Designing a nanobody against urease accessory protein UreF

The surface this nanobody covers is made of helices and adjoining loops, with acidic side chains set among aliphatic and aromatic ones. It belongs to UreF, a urease accessory protein from Alkalilimnicola ehrlichii.

Target sequence: MSTETNPGLAQRRLWQLISPTLPIGAYSYSAGLEYAVEAGWLRNADAVADWLQGQLHHALAPVDIPALARLHAAWQSDDAVAVHYWSQWLRACRETKELREEDRHVGQALARLLRDLDLPEAAPWVDDPIAGWPTLYALAVARWAIPLETAAEAYLWAWCENQVSAAIKLVPLGQTAGQRLLLEMAEPVGEAARQGLALEDEEMGGGLPGVALASSLHETQYSRLFRS

Starting nanobody: EVQLVESGGGVVQPGGSLRLSCAASGFAISTYSLYWYRQAAGIERELIATISSSGIKQYVDSVKGRFTISRDNSENTMYLQMNSLRAEDTGLYYCARVTIRLGYKYYWGQGTLVTVSS

Structure prediction before any mutation:
Amino acid sequence: MSTETNPGLAQRRLWQLISPTLPIGAYSYSAGLEYAVEAGWLRNADAVADWLQGQLHHALAPVDIPALARLHAAWQSDDAVAVHYWSQWLRACRETKELREEDRHVGQALARLLRDLDLPEAAPWVDDPIAGWPTLYALAVARWAIPLETAAEAYLWAWCENQVSAAIKLVPLGQTAGQRLLLEMAEPVGEAARQGLALEDEEMGGGLPGVALASSLHETQYSRLFRS
Amino acid sequence: EVQLVESGGGVVQPGGSLRLSCAASGFAISTYSLYWYRQAAGIERELIATISSSGIKQYVDSVKGRFTISRDNSENTMYLQMNSLRAEDTGLYYCARVTIRLGYKYYWGQGTLVTVSS
């Protein structure tokens, strides 16, 4: 396999990776948005737009995007310890058991897909308890030579698409209103990606339970990746 | 050729200290994660400490606070400082490097024996 960069090929592989038809169910769930709708907070498109921007800047940019950057660098440098460290950090940042299990399930599903698409580095993650979507997404980004900034924007865009799809059903919204929301989110997506990519380690997450947990090998000791 | 050579093992009394070295050749340790494993008789190798290429250090609970992993990039050597040694620390100590791109291929040293006995 050649490692030469082909920007057009990398772009098409990114389109495949973020496609709603990817057979892993990633981001087809919108538990946070579902709660917001049930609570009566999201009654129209403007409320949804405000909520999406809040999530982009305060939930995803300080957590998912800077973790994605570190995971990408770790995969690029063949640094298995760093991949596990940032995977554990990210898992600890998921506030509820439900969020941790959903991230694990979609991450393991992506691992299975990537293994079957001839990325053997994904194989040990198929049933690894610390697997998560950003970890396996970063693997694909690294191996398919997708530029990190582009991948970070695509990550947030795919999240937005999933949320808008849910909002169409649950609020509900019309299809054109959904498209108008996506049009409105394009600049916030780029801004959130840039914000997250610029964070230093000390600025990530707003709190550090993930850092303390990730310094322990307890979960790593039981990981198939480190058993010889 | 990638090679790892451990040294510094020996016999020590409980409560004592040893410093293990892992001299690397064929690659720069600054660009890879490195690992210390130990193996007691009849047991599988146990990961005990890691250091990432960026300097992230992790330890199993049984050695945390007593063992310190480090490296000197200019000497291309990794170290394990072992303090407050216990009888259960007895075993063969290996350093390792993992290459993810080759399907998680491990490169092992030959090991250095640590015996903690009164």

Every structure and every shift in binding described here comes from computation, not experiment. Residues are numbered sequentially along each chain, without an antibody numbering scheme. Each round makes one mutation in the reference, the best nanobody so far, which at first is the starting design.

1. Binder Val98, in CDR3, only grazes target Asp78. What does Val98→His do? Predicted binding is far weaker. The variant has no reliable placement on the target, so its contacts are unknown, but a larger, polar ring may not fit at the base of this loop.

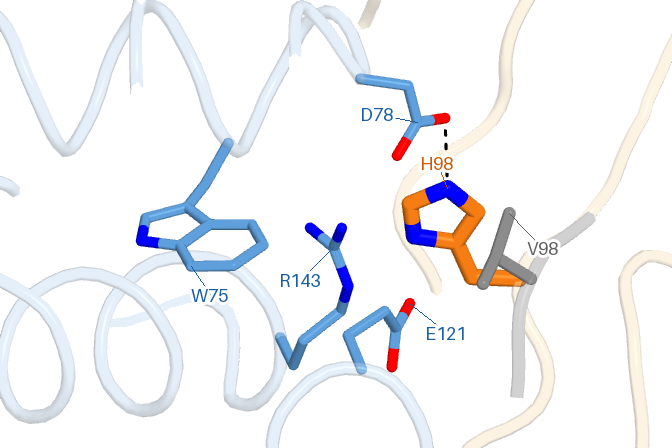
Val98→His near target Trp75, Asp78, Glu121 and Arg143, with the old binder overlaid on the new pose, the old side chain gray, the new one orange and target residues blue. Only one of the repeated predictions is pictured each time, with dashes for its possible hydrogen bonds; a bond that most other predictions lack is treated as absent in the text.

2. Binder Arg101, in CDR3, hydrogen-bonds to the backbone of target Gln76, uses its own backbone to bond to target Asp78, and lies near the like-charged target Arg143. How does Arg101→Ser fare? Expected affinity is about the same, so arginine stays. Serine keeps the backbone bond and trades the Gln76 bond for another to Asp78. That exchange, with less charge repulsion, may balance out here.

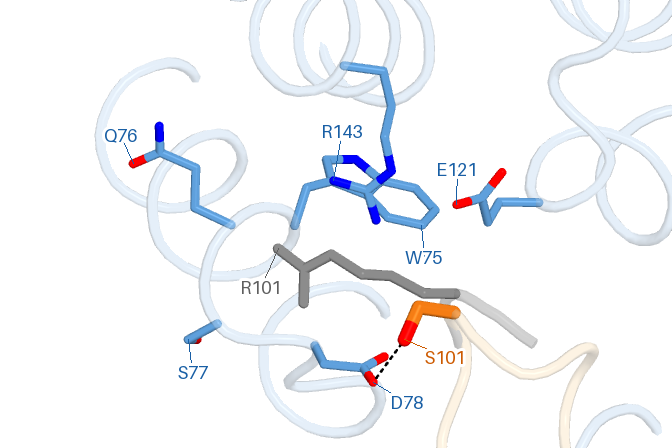
Arg101→Ser with target Gln76, Asp78 and Arg143.

3. In CDR2, binder Ser53 hydrogen-bonds to target Asp79 through both backbone and side chain. What follows from Ser53→Tyr? The mutation is expected to reduce affinity sharply, and no dependable complex emerges. Tyrosine probably holds its hydroxyl too far from the backbone to reproduce serine's compact grip on the aspartate.

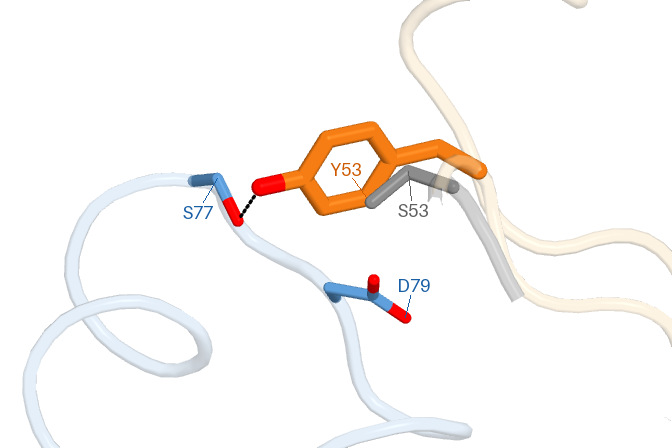
Ser53→Tyr beside target Ser77 and Asp79.

4. What happens with Thr31→Tyr, at a CDR1 position that just brushes target Ser77? Predicted binding is probably weaker, and threonine remains. The ring makes no more contact than threonine does, while binder Arg101 loses its bond to target Gln76 and binder Tyr104 its bond to target Trp125. Any cost may therefore arise indirectly, through CDR3.

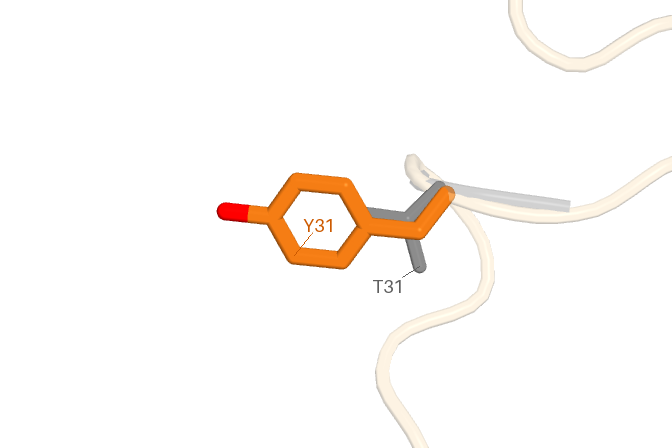
Thr31→Tyr, with no target residue close enough to draw.

5. Binder Ser52, in CDR2, rests against target Val81. Does Ser52→Ile alter binding? The prediction is essentially unchanged, and the reference stands. Isoleucine reaches target Tyr85 and Trp86, suitable partners for a hydrophobic side chain. However, binder Tyr35 and Tyr37 lose contacts with target Phe226, which may cancel the benefit.

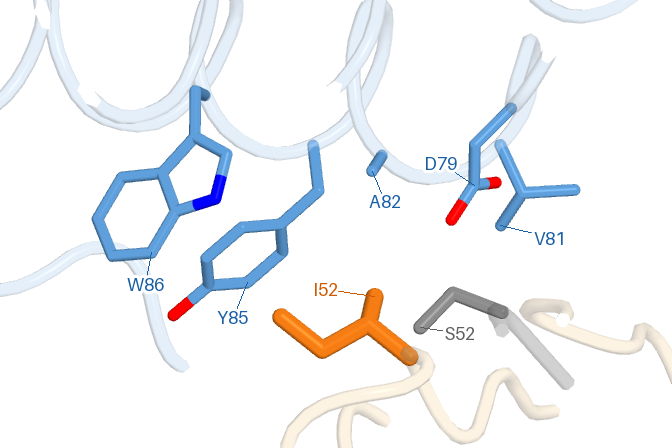
Ser52→Ile with target Val81, Tyr85 and Trp86.

6. Binder Gln58, in CDR2, hydrogen-bonds to the target's Gln88 and Ala214 backbone and lies against its Ser215 and Leu217. What comes of Gln58→Tyr? Computed affinity hardly moves, so glutamine is kept. Tyrosine meets target Leu217 and Tyr222 and bonds to the backbone of target Glu219, but binder Tyr59 loses its backbone pairing with Leu217. The two arrangements seem comparable in value.

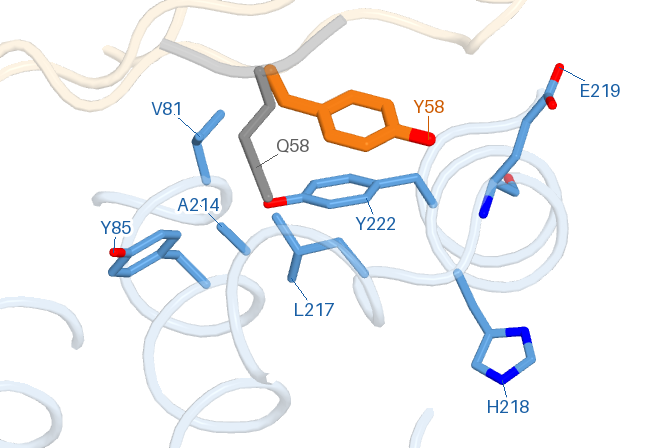
Gln58→Tyr among target Ala214, Leu217, Glu219 and Tyr222.

7. Binder Ser54, in CDR2, makes only glancing contact with target Asp79. What is the effect of Ser54→Thr? It is expected to enhance affinity slightly, and this variant becomes the reference. Threonine touches Asp79 just as lightly, so the contacts do not explain the gain.

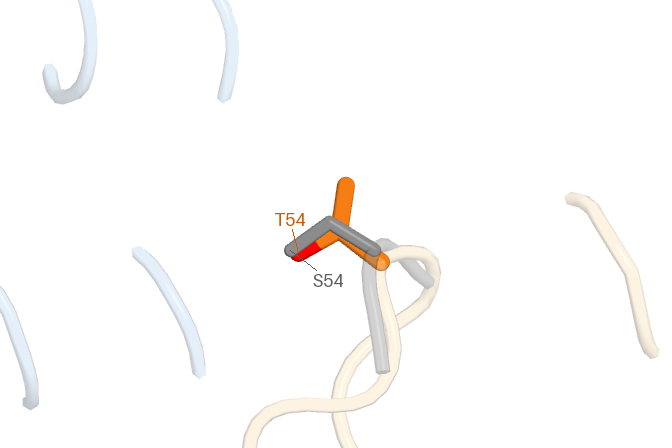
Ser54→Thr, with no target residue within drawing range.

8. In the new reference, binder Ser33 of CDR1 sits against target Val81. How does Ser33→Met compare? Modelled binding is much weaker, and the nanobody cannot be placed with confidence. A likely reason is that the loop approaches the target too closely to house methionine's long side chain.

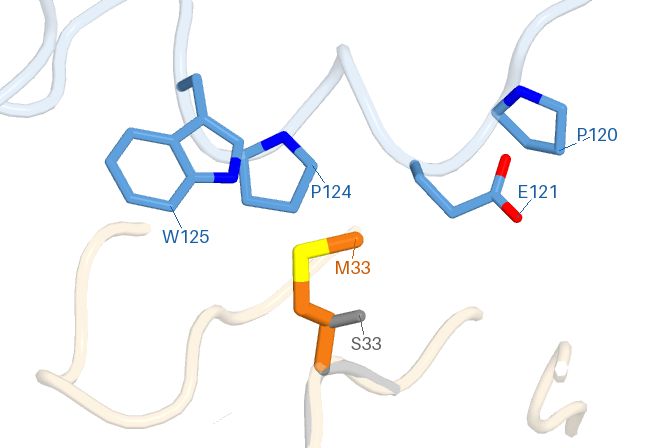
Ser33→Met with target Pro120, Glu121, Pro124 and Trp125, the old binder overlaid on the new pose.

9. Binder Thr54 skims target Asp79. Where does Thr54→Tyr lead? Predicted binding is weaker, so threonine stays. Tyrosine lies against target Ala82 and hydrogen-bonds to target Trp86, but binder Leu47 parts from target Phe226 and binder Ile100 from target Glu121. Accommodating the ring may disturb the wider interface more than the local contacts repay.

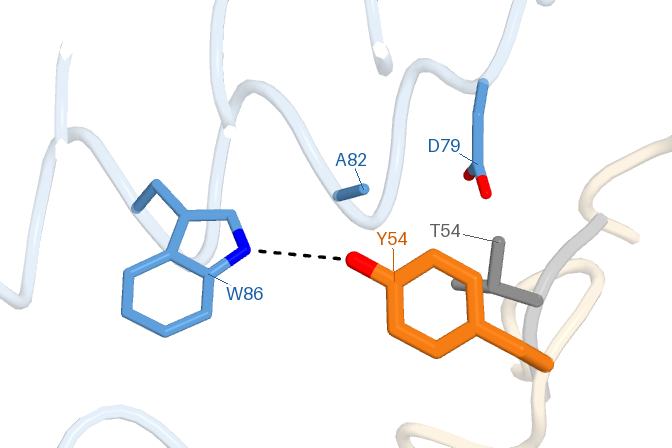
Thr54→Tyr near target Asp79, Ala82 and Trp86.

10. Binder Tyr106, in CDR3, hydrogen-bonds to the backbone of target Leu225 and leans on target Ser228. What does Tyr106→Trp bring? Predicted binding is stronger, and tryptophan joins Thr54 in the reference. The indole settles against target Phe226, while binder Trp108 picks up Ser228. Nonpolar contact may suit this spot better than tyrosine's hydroxyl does, though that need not mean a large ring is required.

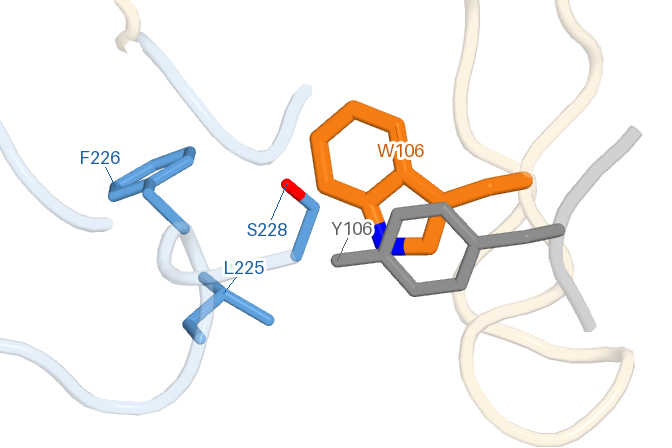
Tyr106→Trp with target Leu225, Phe226 and Ser228.

11. Binder Arg101 now lies against target Asp78 and forms a salt bridge with it, while still bonding to target Gln76 and sitting near target Arg143. How does Arg101→Ser fare in this setting? Here it is expected to reduce affinity. Serine again hydrogen-bonds to Asp78 through backbone and side chain, but it cannot supply a charge pair. The loss of that salt bridge may explain the difference from round 2.

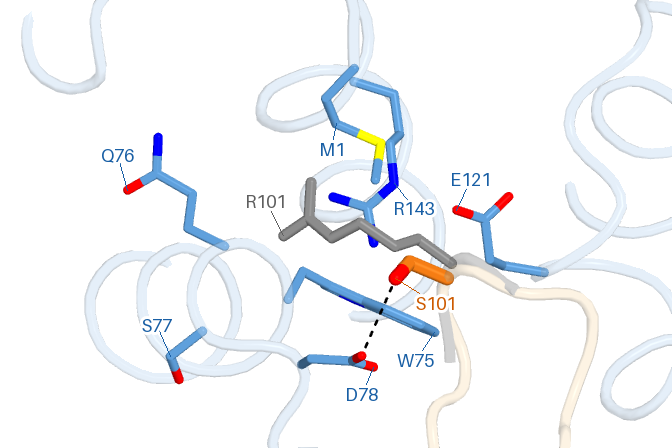
Arg101→Ser near target Trp75, Gln76, Asp78 and Arg143.

12. Binder Ser52 touches target Val81 and Ala82 in this reference. What results from Ser52→Leu? Computed binding weakens, and serine is retained. Leucine contacts target Asp79 instead and the nanobody shifts, with binder Tyr35 and Tyr37 losing contacts to target Phe226. Since isoleucine is tolerated in round 5, side-chain shape or the changed reference may matter more than size.

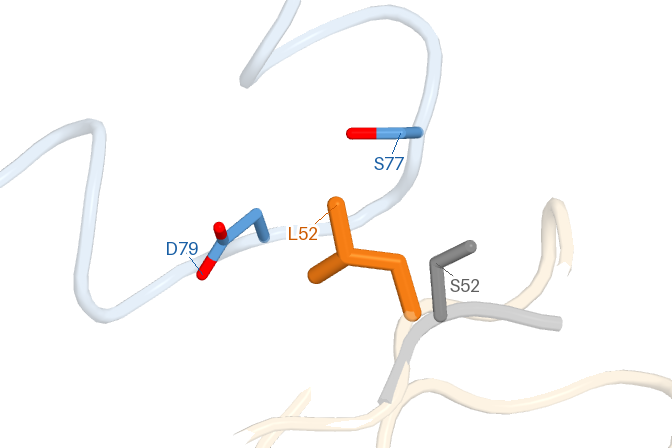
Ser52→Leu with target Ser77 and Asp79, the old binder overlaid on the new pose.

13. Binder Ile56, in CDR2, nestles against target Tyr85 and Trp86. Does Ile56→Leu make a difference? Predicted affinity stays about level, and the mutation is not adopted. Leucine keeps both aromatic partners and adds target Ala82, suggesting that this patch accepts either aliphatic shape.

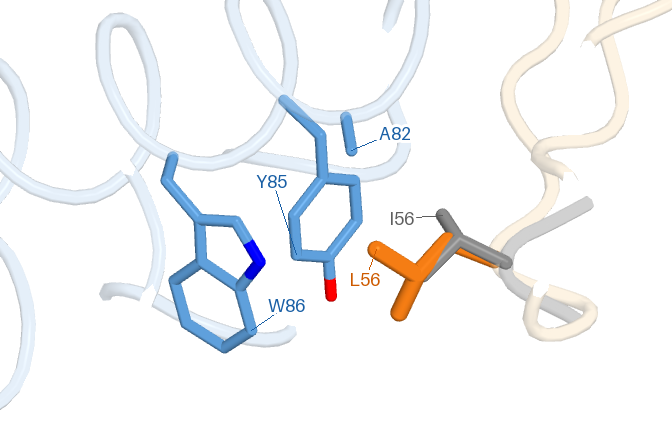
Ile56→Leu beside target Ala82, Tyr85 and Trp86.

14. Binder Arg101 still has its salt bridge to target Asp78 and its bond to target Gln76. What about Arg101→Gly? A large drop in affinity is expected, with no trustworthy bound arrangement. Glycine offers neither arginine's charge nor serine's hydroxyl, and its flexibility may also loosen CDR3.

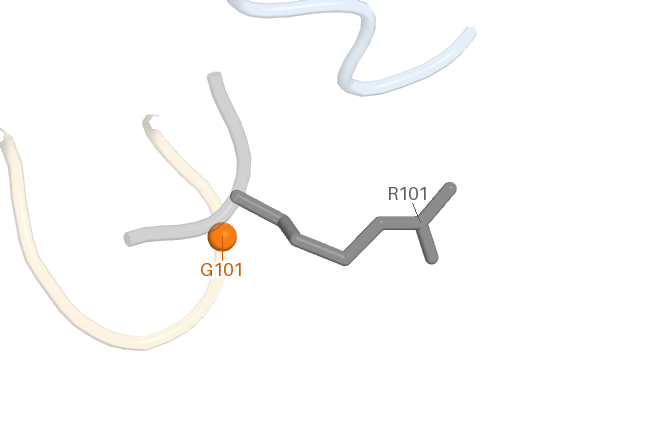
Arg101→Gly, with the old binder overlaid on the new pose and no target residue near enough to draw.

15. Binder Ile51, in CDR2, scarcely reaches target Val81. How does binding respond to Ile51→Leu? It is predicted to remain much the same, so isoleucine stays. Leucine is equally peripheral, and although contacts rearrange elsewhere, the swap probably matters little because neither side chain really engages the target.

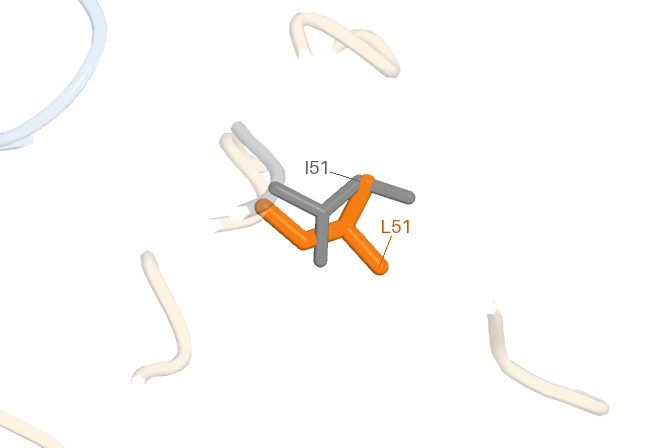
Ile51→Leu, with no target residue close enough to show.

16. Binder Thr54 remains at the fringe of target Asp79. What does Thr54→Arg do? Predicted binding is far weaker, and no convincing complex forms, despite the nearby negative charge. Taken with the tyrosine result, this suggests that the position prefers a small side chain.

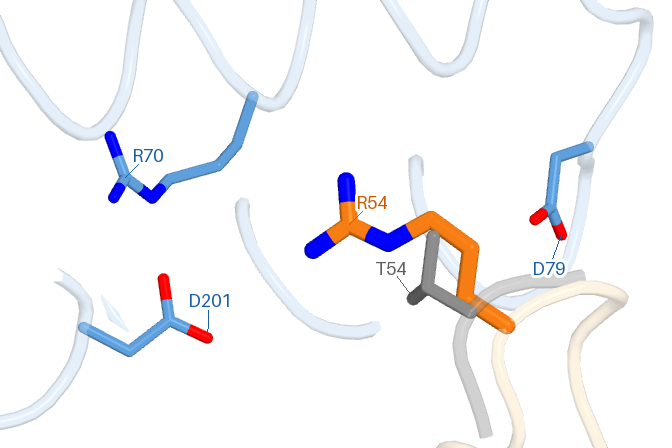
Thr54→Arg with target Arg70, Asp79 and Asp201.

17. Binder Ser33 now contacts target Asp79 and Val81 and hydrogen-bonds to the backbone of target Ala80. What follows from Ser33→Gly? It is expected to enhance affinity greatly and is carried into the reference. Gly33 bonds to Asp79 through its backbone. Removing the side chain may let CDR1 sit more snugly on the target, which would also fit the poor result with methionine.

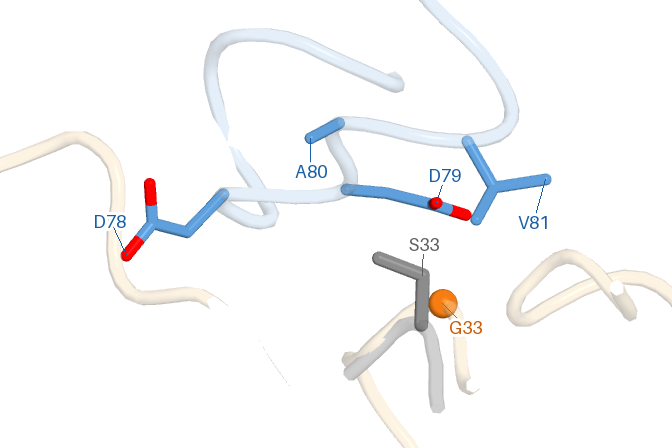
Ser33→Gly beside target Asp78, Asp79, Ala80 and Val81.

18. Next door in CDR1, binder Tyr32 lightly brushes target Asp78 and Asp79. How does Tyr32→Lys turn out? Expected affinity shows no real change, and the reference holds. Lysine hydrogen-bonds to the backbone of target Ser77 but forms no salt bridge with either aspartate, which may be why its charge brings no advantage.

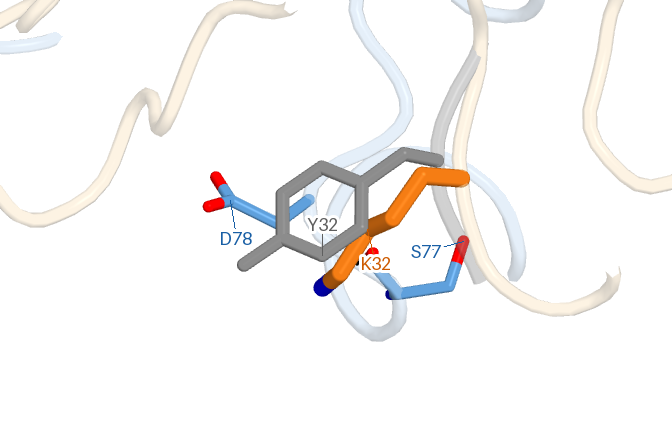
Tyr32→Lys near target Ser77 and Asp78.

19. Binder Trp106 rests on target Leu225 and Phe226. What is the effect of Trp106→Val? Predicted binding is about the same, and tryptophan stays. Valine has no lasting target contact, but the nanobody shifts and binder Gln58 meets target Tyr222 and Leu225. The new arrangement may compensate for the missing ring.

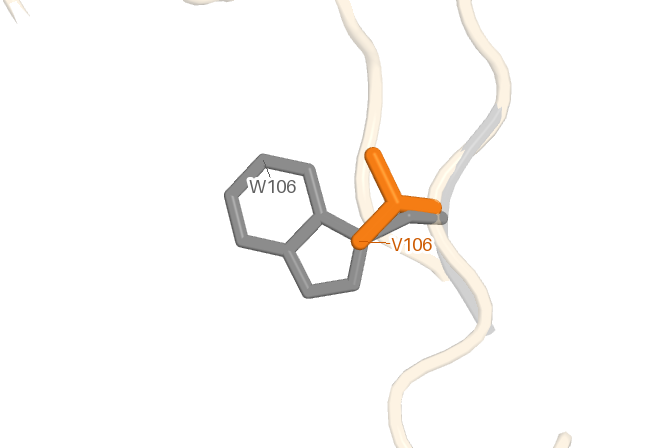
Trp106→Val, with the old binder overlaid on the new pose and no target residue within drawing range.

The best design overall is the reference from round 17, carrying Ser33→Gly, Ser54→Thr and Tyr106→Trp. Its predicted binding is far stronger than that of the starting nanobody, and its interface is modelled with confidence.

Final nanobody: EVQLVESGGGVVQPGGSLRLSCAASGFAISTYGLYWYRQAAGIERELIATISSTGIKQYVDSVKGRFTISRDNSENTMYLQMNSLRAEDTGLYYCARVTIRLGYKWYWGQGTLVTVSS

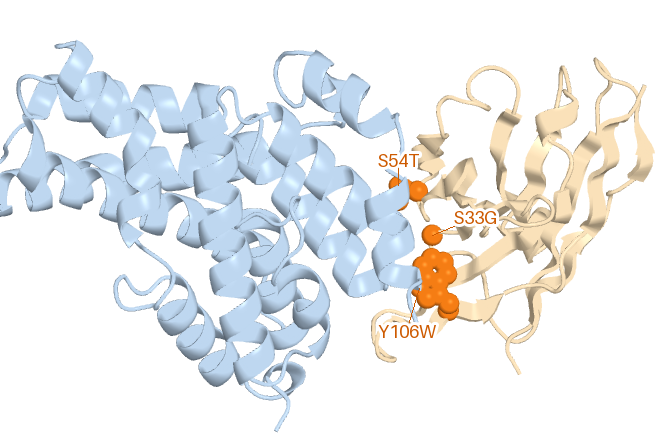
The whole final complex, with the target pale blue, the binder pale orange and the side chains that differ from the start as orange spheres.

The predictions favor a binder that meets the target's Asp79 and Val81 with small residues: glycine at 33, serine at 53 for its paired hydrogen bonds, and threonine or serine at 54. Serine suffices at 52. Beside target Asp78, they favor keeping valine at binder position 98 and arginine at 101, where serine is an equal substitute in only one of two settings.

Hydrophobic contacts carry much of the remaining interface. Isoleucine or leucine at binder position 56 covers target Tyr85 and Trp86. Tryptophan at 106 covers target Leu225 and Phe226 and is preferred to tyrosine, although valine does about as well in a shifted pose. In the final model, binder Ile100 also lies against target Trp75, binder Tyr104 against target Pro124 and Leu225, and binder Tyr35 and Leu47 against target Tyr222, though no mutation tests these positions.

The predictions argue against long or bulky side chains at binder positions 33, 53 and 54, leucine at 52, histidine at 98, glycine at 101 and probably tyrosine at 31. They give no support to adding positive charge merely because a target aspartate is nearby.